# Side-chain swaps in a minibinder against a MaoC-like protein

The target was a bacterial MaoC-like domain-containing protein.

Target sequence: MKQTDQRPGWRDYPQKYWQQVEDGEQLPGLELPIDYKRIVLNAASTWDWFPGHHNPEYARAQGQENIYASTILFHGVVDRLVTDWAGPRAFIVRRGIRMQQSVYPGDTLSAQGQVTRRYRDDAGSALADIEIELRTERGVCVPATVTARLPEQGDVE

Starting binder: MNFFFFFNERALEVMTDEQLEELIEILDKISKYLEKIIESDDPEGSPEYYEKFMEKIPELAALLAELAIQAWASQ

In silico complex, binder last:
Amino acid sequence: MKQTDQRPGWRDYPQKYWQQVEDGEQLPGLELPIDYKRIVLNAASTWDWFPGHHNPEYARAQGQENIYASTILFHGVVDRLVTDWAGPRAFIVRRGIRMQQSVYPGDTLSAQGQVTRRYRDDAGSALADIEIELRTERGVCVPATVTARLPEQGDVE
Amino acid sequence: MNFFFFFNERALEVMTDEQLEELIEILDKISKYLEKIIESDDPEGSPEYYEKFMEKIPELAALLAELAIQAWASQ
């Protein structure tokens, strides 16, 4: 379905401005069911041909329970979490993730994030640091951090 | 970024088990041909496997395009 009749509406996309950010602010969370199709399609559509993402015999030979989600999927989830909160004019300056546990078909992946500080760097950029956890039923699988640059308002709020 | 997640969700909803198996088979062949190319002792890099690899890339792209069209048509 196309959004052809929503042209004025898409110009009104919610935007977080730097002055509106508070230390400790929680980002809206998200959940994704992770099934076989999602793992395979994500790998295929991102040109990730590592067999552990599509071949269960290969994955098991590597000591994994099943095929498992690629790192690219987690980067995408982290980016979505942040940009859904920050709006279209935000820029992710840095992103880091650590892989603690694999994610398998049948898992539900949840993402939660919290602003740890709002600040300016030495160059004067308006930044927010965010700590993020991706979790499944097994616990934290991908702790992550993001630094985002946000637009500023002059006289707003 | 939200476009990529939204597109993938629709594709996942309409993808058949047969399409999933086809996708897996294409990926298996790509990864095997790539492994043969990387492991080759041939100074020319195993030209026959490179040709096979290059043939599979359009097949993957075509299947992904088919899924995209199905997802678009299904809304």

All structures and binding effects here were predicted from modelled interfaces, and none was measured.

## Methionine 1 to isoleucine, leucine 27 to phenylalanine, leucine 60 to glutamate

With these three swaps, the mutant ended up a far weaker predicted binder than the starting design, which remained the working design. It could not be placed reliably on the target, so its contacts are unknown. Originally, binder Met1 only grazed target Asp79, Leu27 lay against target Ala44 and His54, and Leu60 rested on target Trp47. A bulky ring at 27 or a charge at 60 could have disrupted that packing, but neither was tested alone.

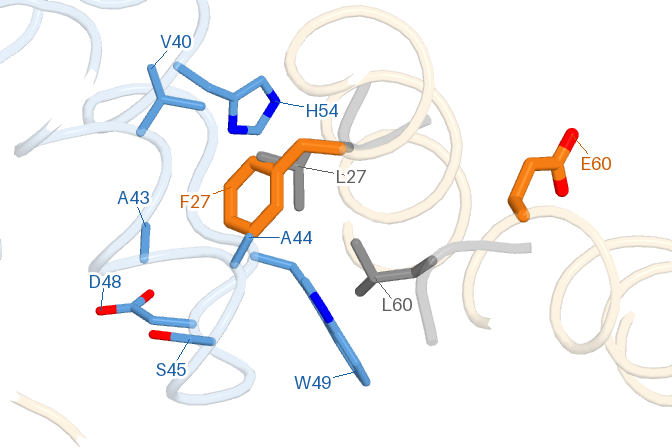
Leucine 27 to phenylalanine and leucine 60 to glutamate, laid onto the earlier pose near target Ala44, Trp49 and His54, with old side chains gray, new ones orange and target residues blue. Dashes in these pictures mark polar contacts in a single prediction; some don't hold up in repeat predictions, and the text doesn't count them.

## Leucine 60 to asparagine

This mutant was predicted to lose affinity and was set aside. In the binder's third helix, Asn60 made a hydrogen bond to the backbone of target Ala44 in place of leucine's contact with target Trp47. Binder Ile57 reached that tryptophan, while Leu64 left it. A polar amide probably suited this greasy patch less well than leucine, even with a hydrogen bond to offer.

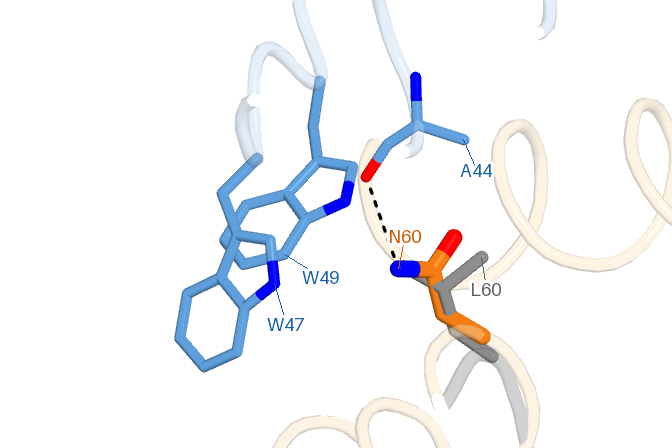
Leucine 60 to asparagine, with target Ala44, Trp47 and Trp49.

## Leucine 64 to methionine

Modelled binding by this mutant trailed that of the working design. Leu64, further along the third helix, had touched target Ala44 and Trp47, whereas methionine lay against target Leu41 and Ser45. Neighbouring contacts shifted too: binder Leu60 moved from target Trp47 to Trp49, and binder Ser31 and Phe53 lost their partners. Both side chains are hydrophobic, so leucine's branched shape may have been the better fit.

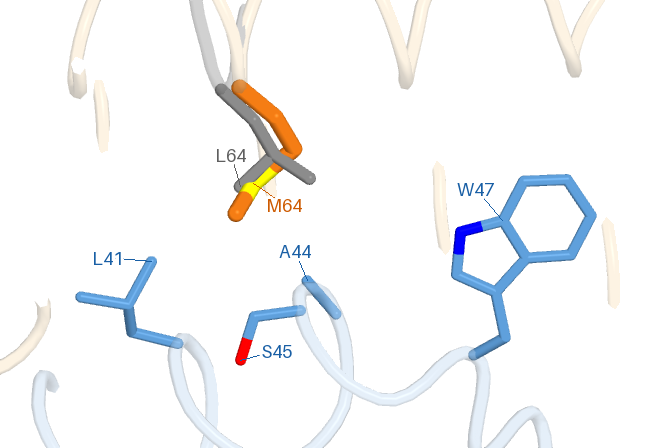
Leucine 64 to methionine, with target Leu41, Ala44, Ser45 and Trp47.

## Asparagine 8 to phenylalanine

When this swap was applied, the predicted hold on the target strengthened, and the mutant became the working design. Asn8, in the first helix, had only brushed target Leu41 and Ser45. Phenylalanine settled against target Leu41 and Asn42, and binder Glu9 gained a salt bridge to target Arg80, although binder Phe5 lost target Val77. The ring probably covered hydrophobic surface that the small amide had left unused.

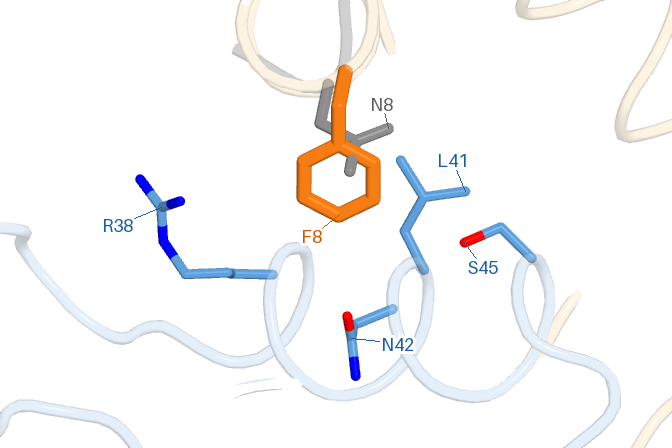
Asparagine 8 to phenylalanine, with target Arg38, Leu41, Asn42 and Ser45.

## Phenylalanine 5 to tyrosine, phenylalanine 7 to leucine, alanine 11 to methionine

These first-helix swaps gave a stronger predicted binder, and all three were carried forward. Tyr5 kept the contact with target Arg80 and added a hydrogen bond to the backbone of target Gly76. Met11 rested on target Leu41, which alanine had scarcely reached, while position 7 had no lasting contact before or after. Either the hydrogen bond or the extra cover for Leu41 could have helped, and the credit cannot be divided.

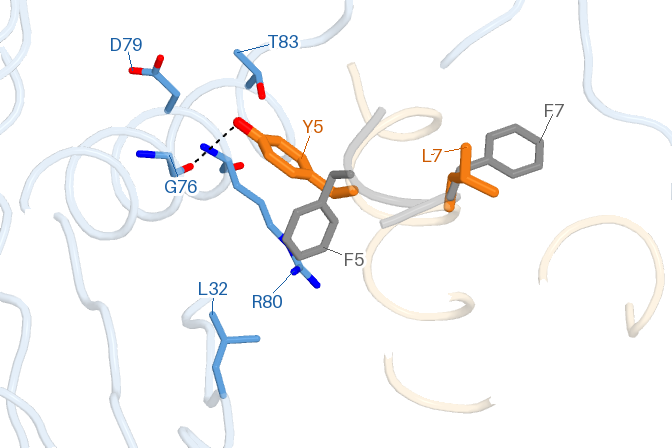
Phenylalanine 5 to tyrosine and phenylalanine 7 to leucine, with target Gly76, Asp79 and Arg80.

## Aspartate 28 to asparagine

This mutant was expected to keep about the same affinity, so the working design was unchanged. In the second helix, Asn28 preserved hydrogen bonds to target His54 and Asn55, though a backbone hydrogen bond with His54 disappeared. Because the amide resembles aspartate in size and can also accept hydrogen bonds, the negative charge appeared dispensable.

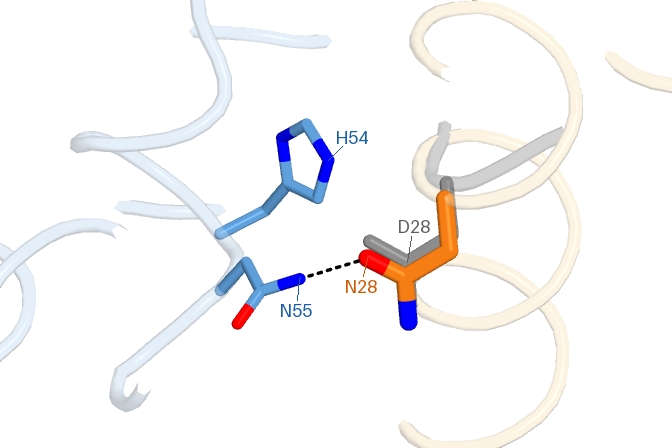
Aspartate 28 to asparagine, with target His54 and Asn55.

## Glutamate 9 to glutamine, leucine 27 to histidine, aspartate 28 to leucine

Computed binding by this mutant fell far behind that of the working design. Neutral Gln9 gave up glutamate's salt bridges to target Arg38 and Arg80. Leu28 touched target His54 and Asn55 without aspartate's hydrogen bonds. His27 retained leucine's contacts and reached target Trp49, but brought a polar ring into a largely hydrophobic spot. Binder Tyr5 also lost its hydrogen bond. The missing polar pairings were a plausible cause, though no swap was isolated.

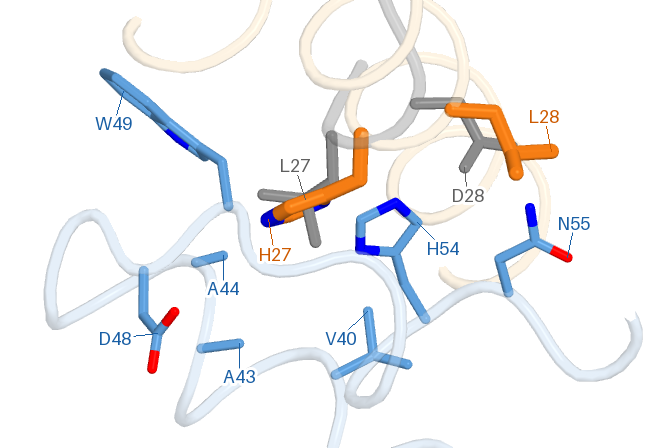
Leucine 27 to histidine and aspartate 28 to leucine, with target Ala44, Trp49, His54 and Asn55.

## Isoleucine 57 to valine

With this swap, modelled binding persisted essentially unchanged, and isoleucine was retained. Ile57 in the third helix had rested on target Trp49. Valine touched both Trp47 and Trp49, while binder Leu64 slipped off Trp47. The site seemed to tolerate a slightly smaller branched hydrophobic residue.

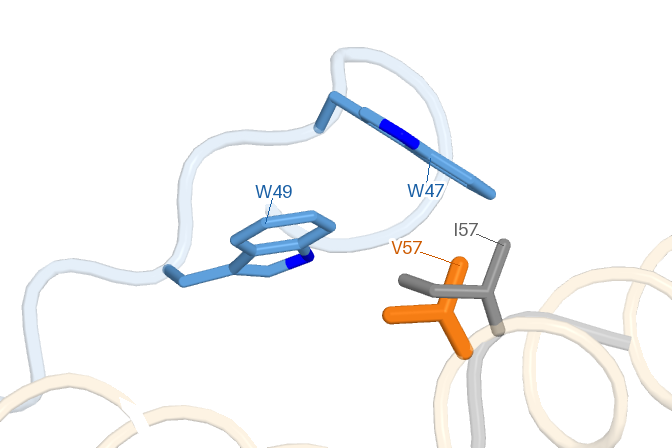
Isoleucine 57 to valine, with target Trp47 and Trp49.

## Tyrosine 5 to aspartate

This swap produced a stronger predicted binder, which became the working design. Asp5 stayed against target Arg80 but lost tyrosine's hydrogen bond to target Gly76 and sat near the like charge of target Asp84. These local changes did not explain the gain. Nearby, however, binder Asn2 met target Tyr13, and binder Phe3 and Phe6 met target Trp10. Removing the large ring may have let the start of the binder settle against this target loop.

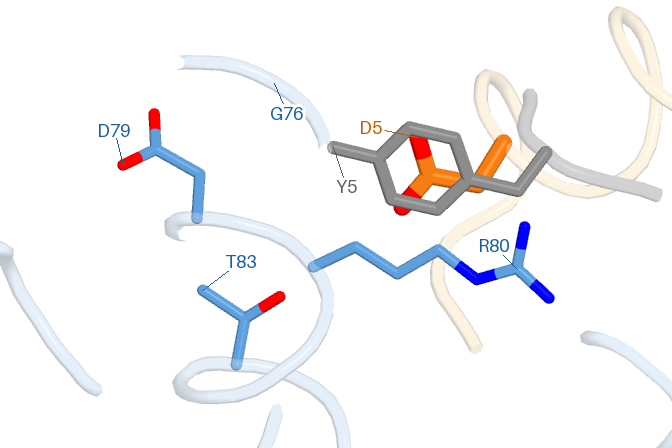
Tyrosine 5 to aspartate, with target Gly76, Asp79, Arg80 and Thr83.

## Isoleucine 57 to valine, leucine 60 to asparagine, alanine 61 to asparagine

This mutant was predicted to lose a great deal of affinity and was dropped. Val57 and Asn60 only skimmed the target tryptophans that isoleucine and leucine had covered. Asn61 reached target Trp47, where alanine had made no lasting contact, but the binder's contacts with target Trp10 and Tyr13 vanished. Asn60 was a likely contributor, having fared poorly alone, and a second amide beside Trp47 may have compounded the problem.

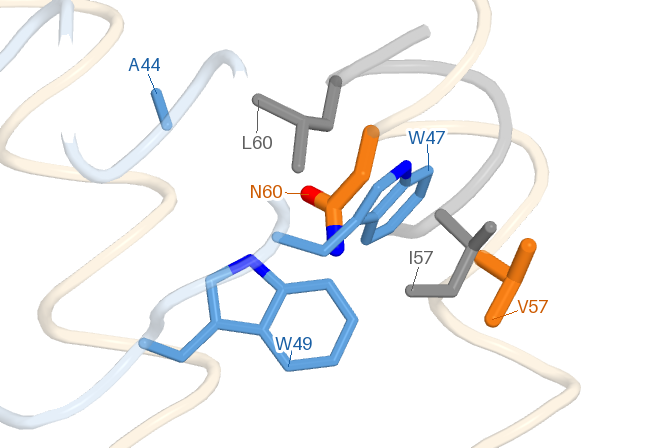
Leucine 60 to asparagine and isoleucine 57 to valine, with target Ala44, Trp47 and Trp49.

## Leucine 60 to asparagine

On the updated working design, this mutant's modelled binding again lagged. Asn60 hydrogen-bonded to the backbone of target Ala44 and touched target Trp49 instead of Trp47. Binder Asn2 and Phe3 also lost their contacts. The same result in a different background supported a preference for hydrophobic leucine, which stayed.

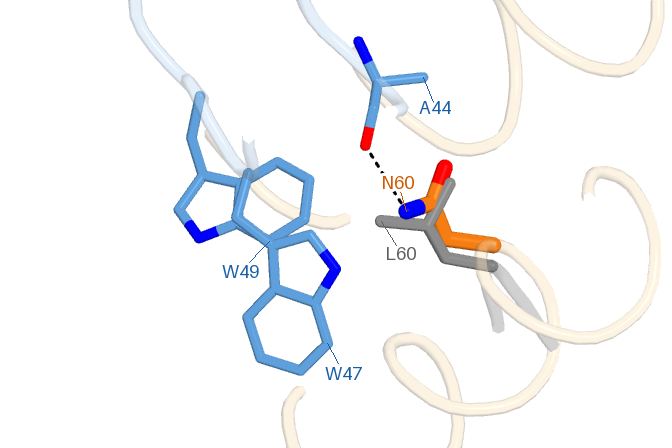
Leucine 60 to asparagine, with target Ala44, Trp47 and Trp49.

## Serine 31 to tyrosine

When this second-helix swap was made, predicted binding held roughly steady, and serine was kept. Both residues lay against target Pro51. Binder Ile24 gained contact with target His54, while binder Leu27 and Asp28 lost hydrogen bonds to it. The ring found no new partner, which may explain why its bulk brought no benefit.

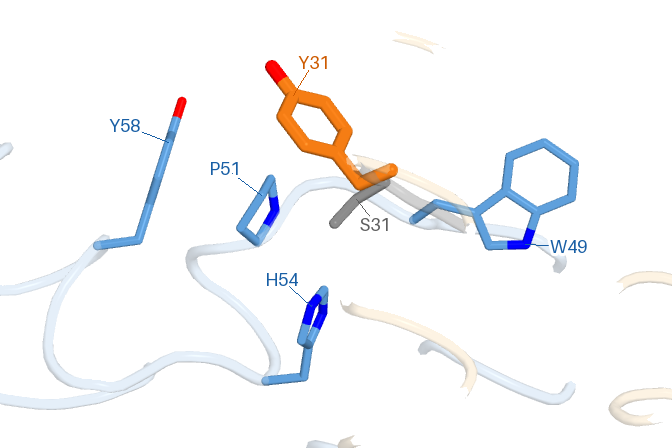
Serine 31 to tyrosine, with target Trp49, Pro51, His54 and Tyr58.

## Isoleucine 57 to valine

With valine swapped into the current working design, the mutant was predicted to bind much as before and was not adopted. Val57 again touched target Trp47 as well as isoleucine's partner, Trp49. Touching another residue evidently did not guarantee a better interface.

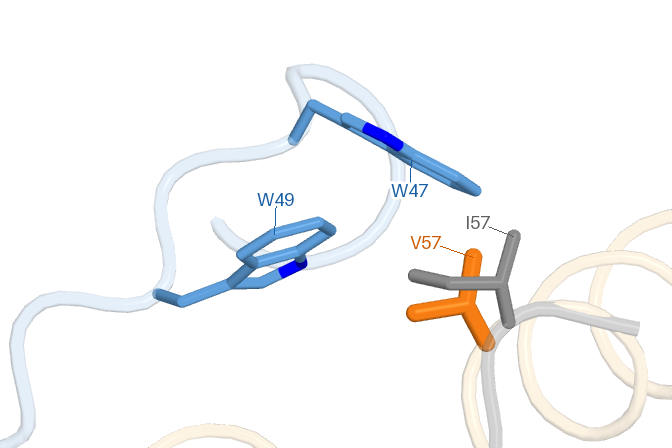
Isoleucine 57 to valine, with target Trp47 and Trp49.

## Isoleucine 30 to alanine

This mutant was expected to retain about the same affinity, and the working design stood. Despite its size, Ala30 in the second helix still touched target Trp49, and binder Leu27 joined it there, perhaps compensating. Binder Leu60 left target Trp47 and some hydrogen bonds to target His54 disappeared, without evident cost. The earlier losses with Asn60 may therefore have reflected its polarity more than the missing Trp47 contact.

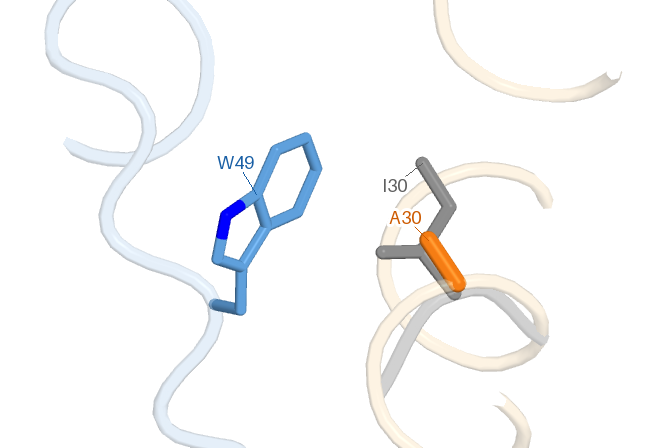
Isoleucine 30 to alanine, with target Trp49.

## Aspartate 28 to asparagine

Computed binding by this mutant resembled that of the working design, so aspartate stayed. Asn28 again hydrogen-bonded to target His54 and Asn55, while giving up the backbone bond and packing with His54. A small polar group seemed sufficient, charged or not.

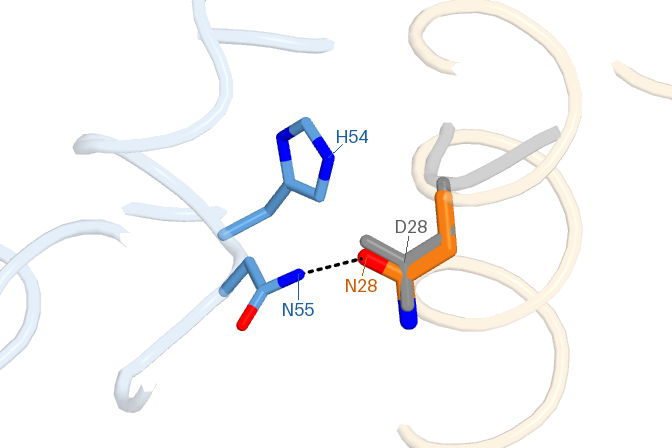
Aspartate 28 to asparagine, with target His54 and Asn55.

## Glutamate 9 to arginine, glutamate 13 to phenylalanine, phenylalanine 53 to tyrosine

When these swaps were applied, predicted binding weakened sharply. Arg9 replaced salt bridges to target Arg38 and Arg80 with a positive charge close to Arg80. Phe13 lost glutamate's salt bridge to target Arg7 and found no lasting partner, while Tyr53 only grazed target Trp49, on which phenylalanine had rested. Contacts from binder Asn2, Phe3 and Asp5 also disappeared. Removing acids from an arginine-rich surface was a likely cause, though the swaps were not separated.

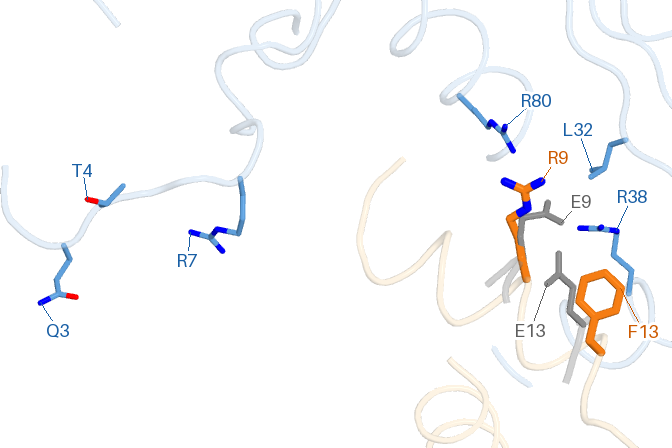
Glutamate 9 to arginine and glutamate 13 to phenylalanine, with target Arg7, Arg38 and Arg80.

## The final design

The best design was the one obtained with tyrosine 5 to aspartate. It differed from the start at Asp5, Leu7, Phe8 and Met11, all in the first helix, and was predicted to bind far better, with a confidently modelled interface.

Final binder: MNFFDFLFERMLEVMTDEQLEELIEILDKISKYLEKIIESDDPEGSPEYYEKFMEKIPELAALLAELAIQAWASQ

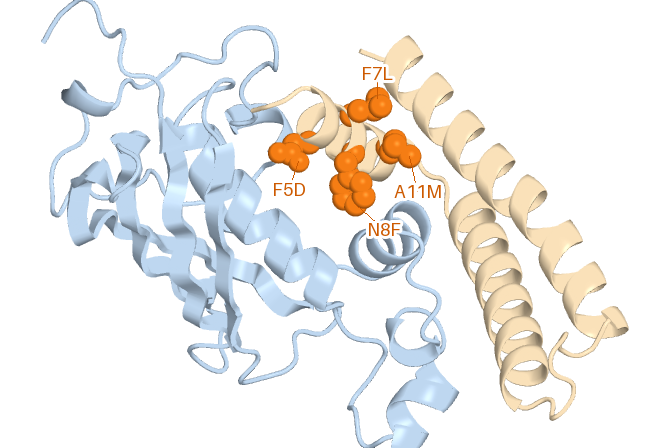
The final complex, with the target pale blue, the binder pale orange and the side chains that differ from the start as orange spheres.

## What this target wants from a binder

The predictions favored hydrophobic cover along the target helix bearing Val40, Leu41 and Ala44. Binder Phe8, Met11, Leu12, Met15, Leu20, Leu23, Ile24 and Leu27 supplied it, with the clearest evidence for the ring at position 8. Near target Trp47 and Trp49, they favored leucine over asparagine at binder position 60 and over methionine at 64. Binder positions 30 and 57 tolerated smaller nonpolar residues, and 31 accepted serine or tyrosine.

The favored design also paired acids with the target's basic residues: binder Glu9 with Arg38 and Arg80, Glu13 with Arg7, and Asp17 with Lys37. Binder position 28 suited a small hydrogen-bonding side chain facing target His54 and Asn55. At position 5, aspartate was preferred to tyrosine, possibly because it let binder Phe3 and Phe6 reach target Trp10.

The predictions argued against a polar residue at binder position 60. Less certainly, since those swaps came only in combinations, they discouraged removing the acids at 9 and 13 or putting a ring in place of Leu27.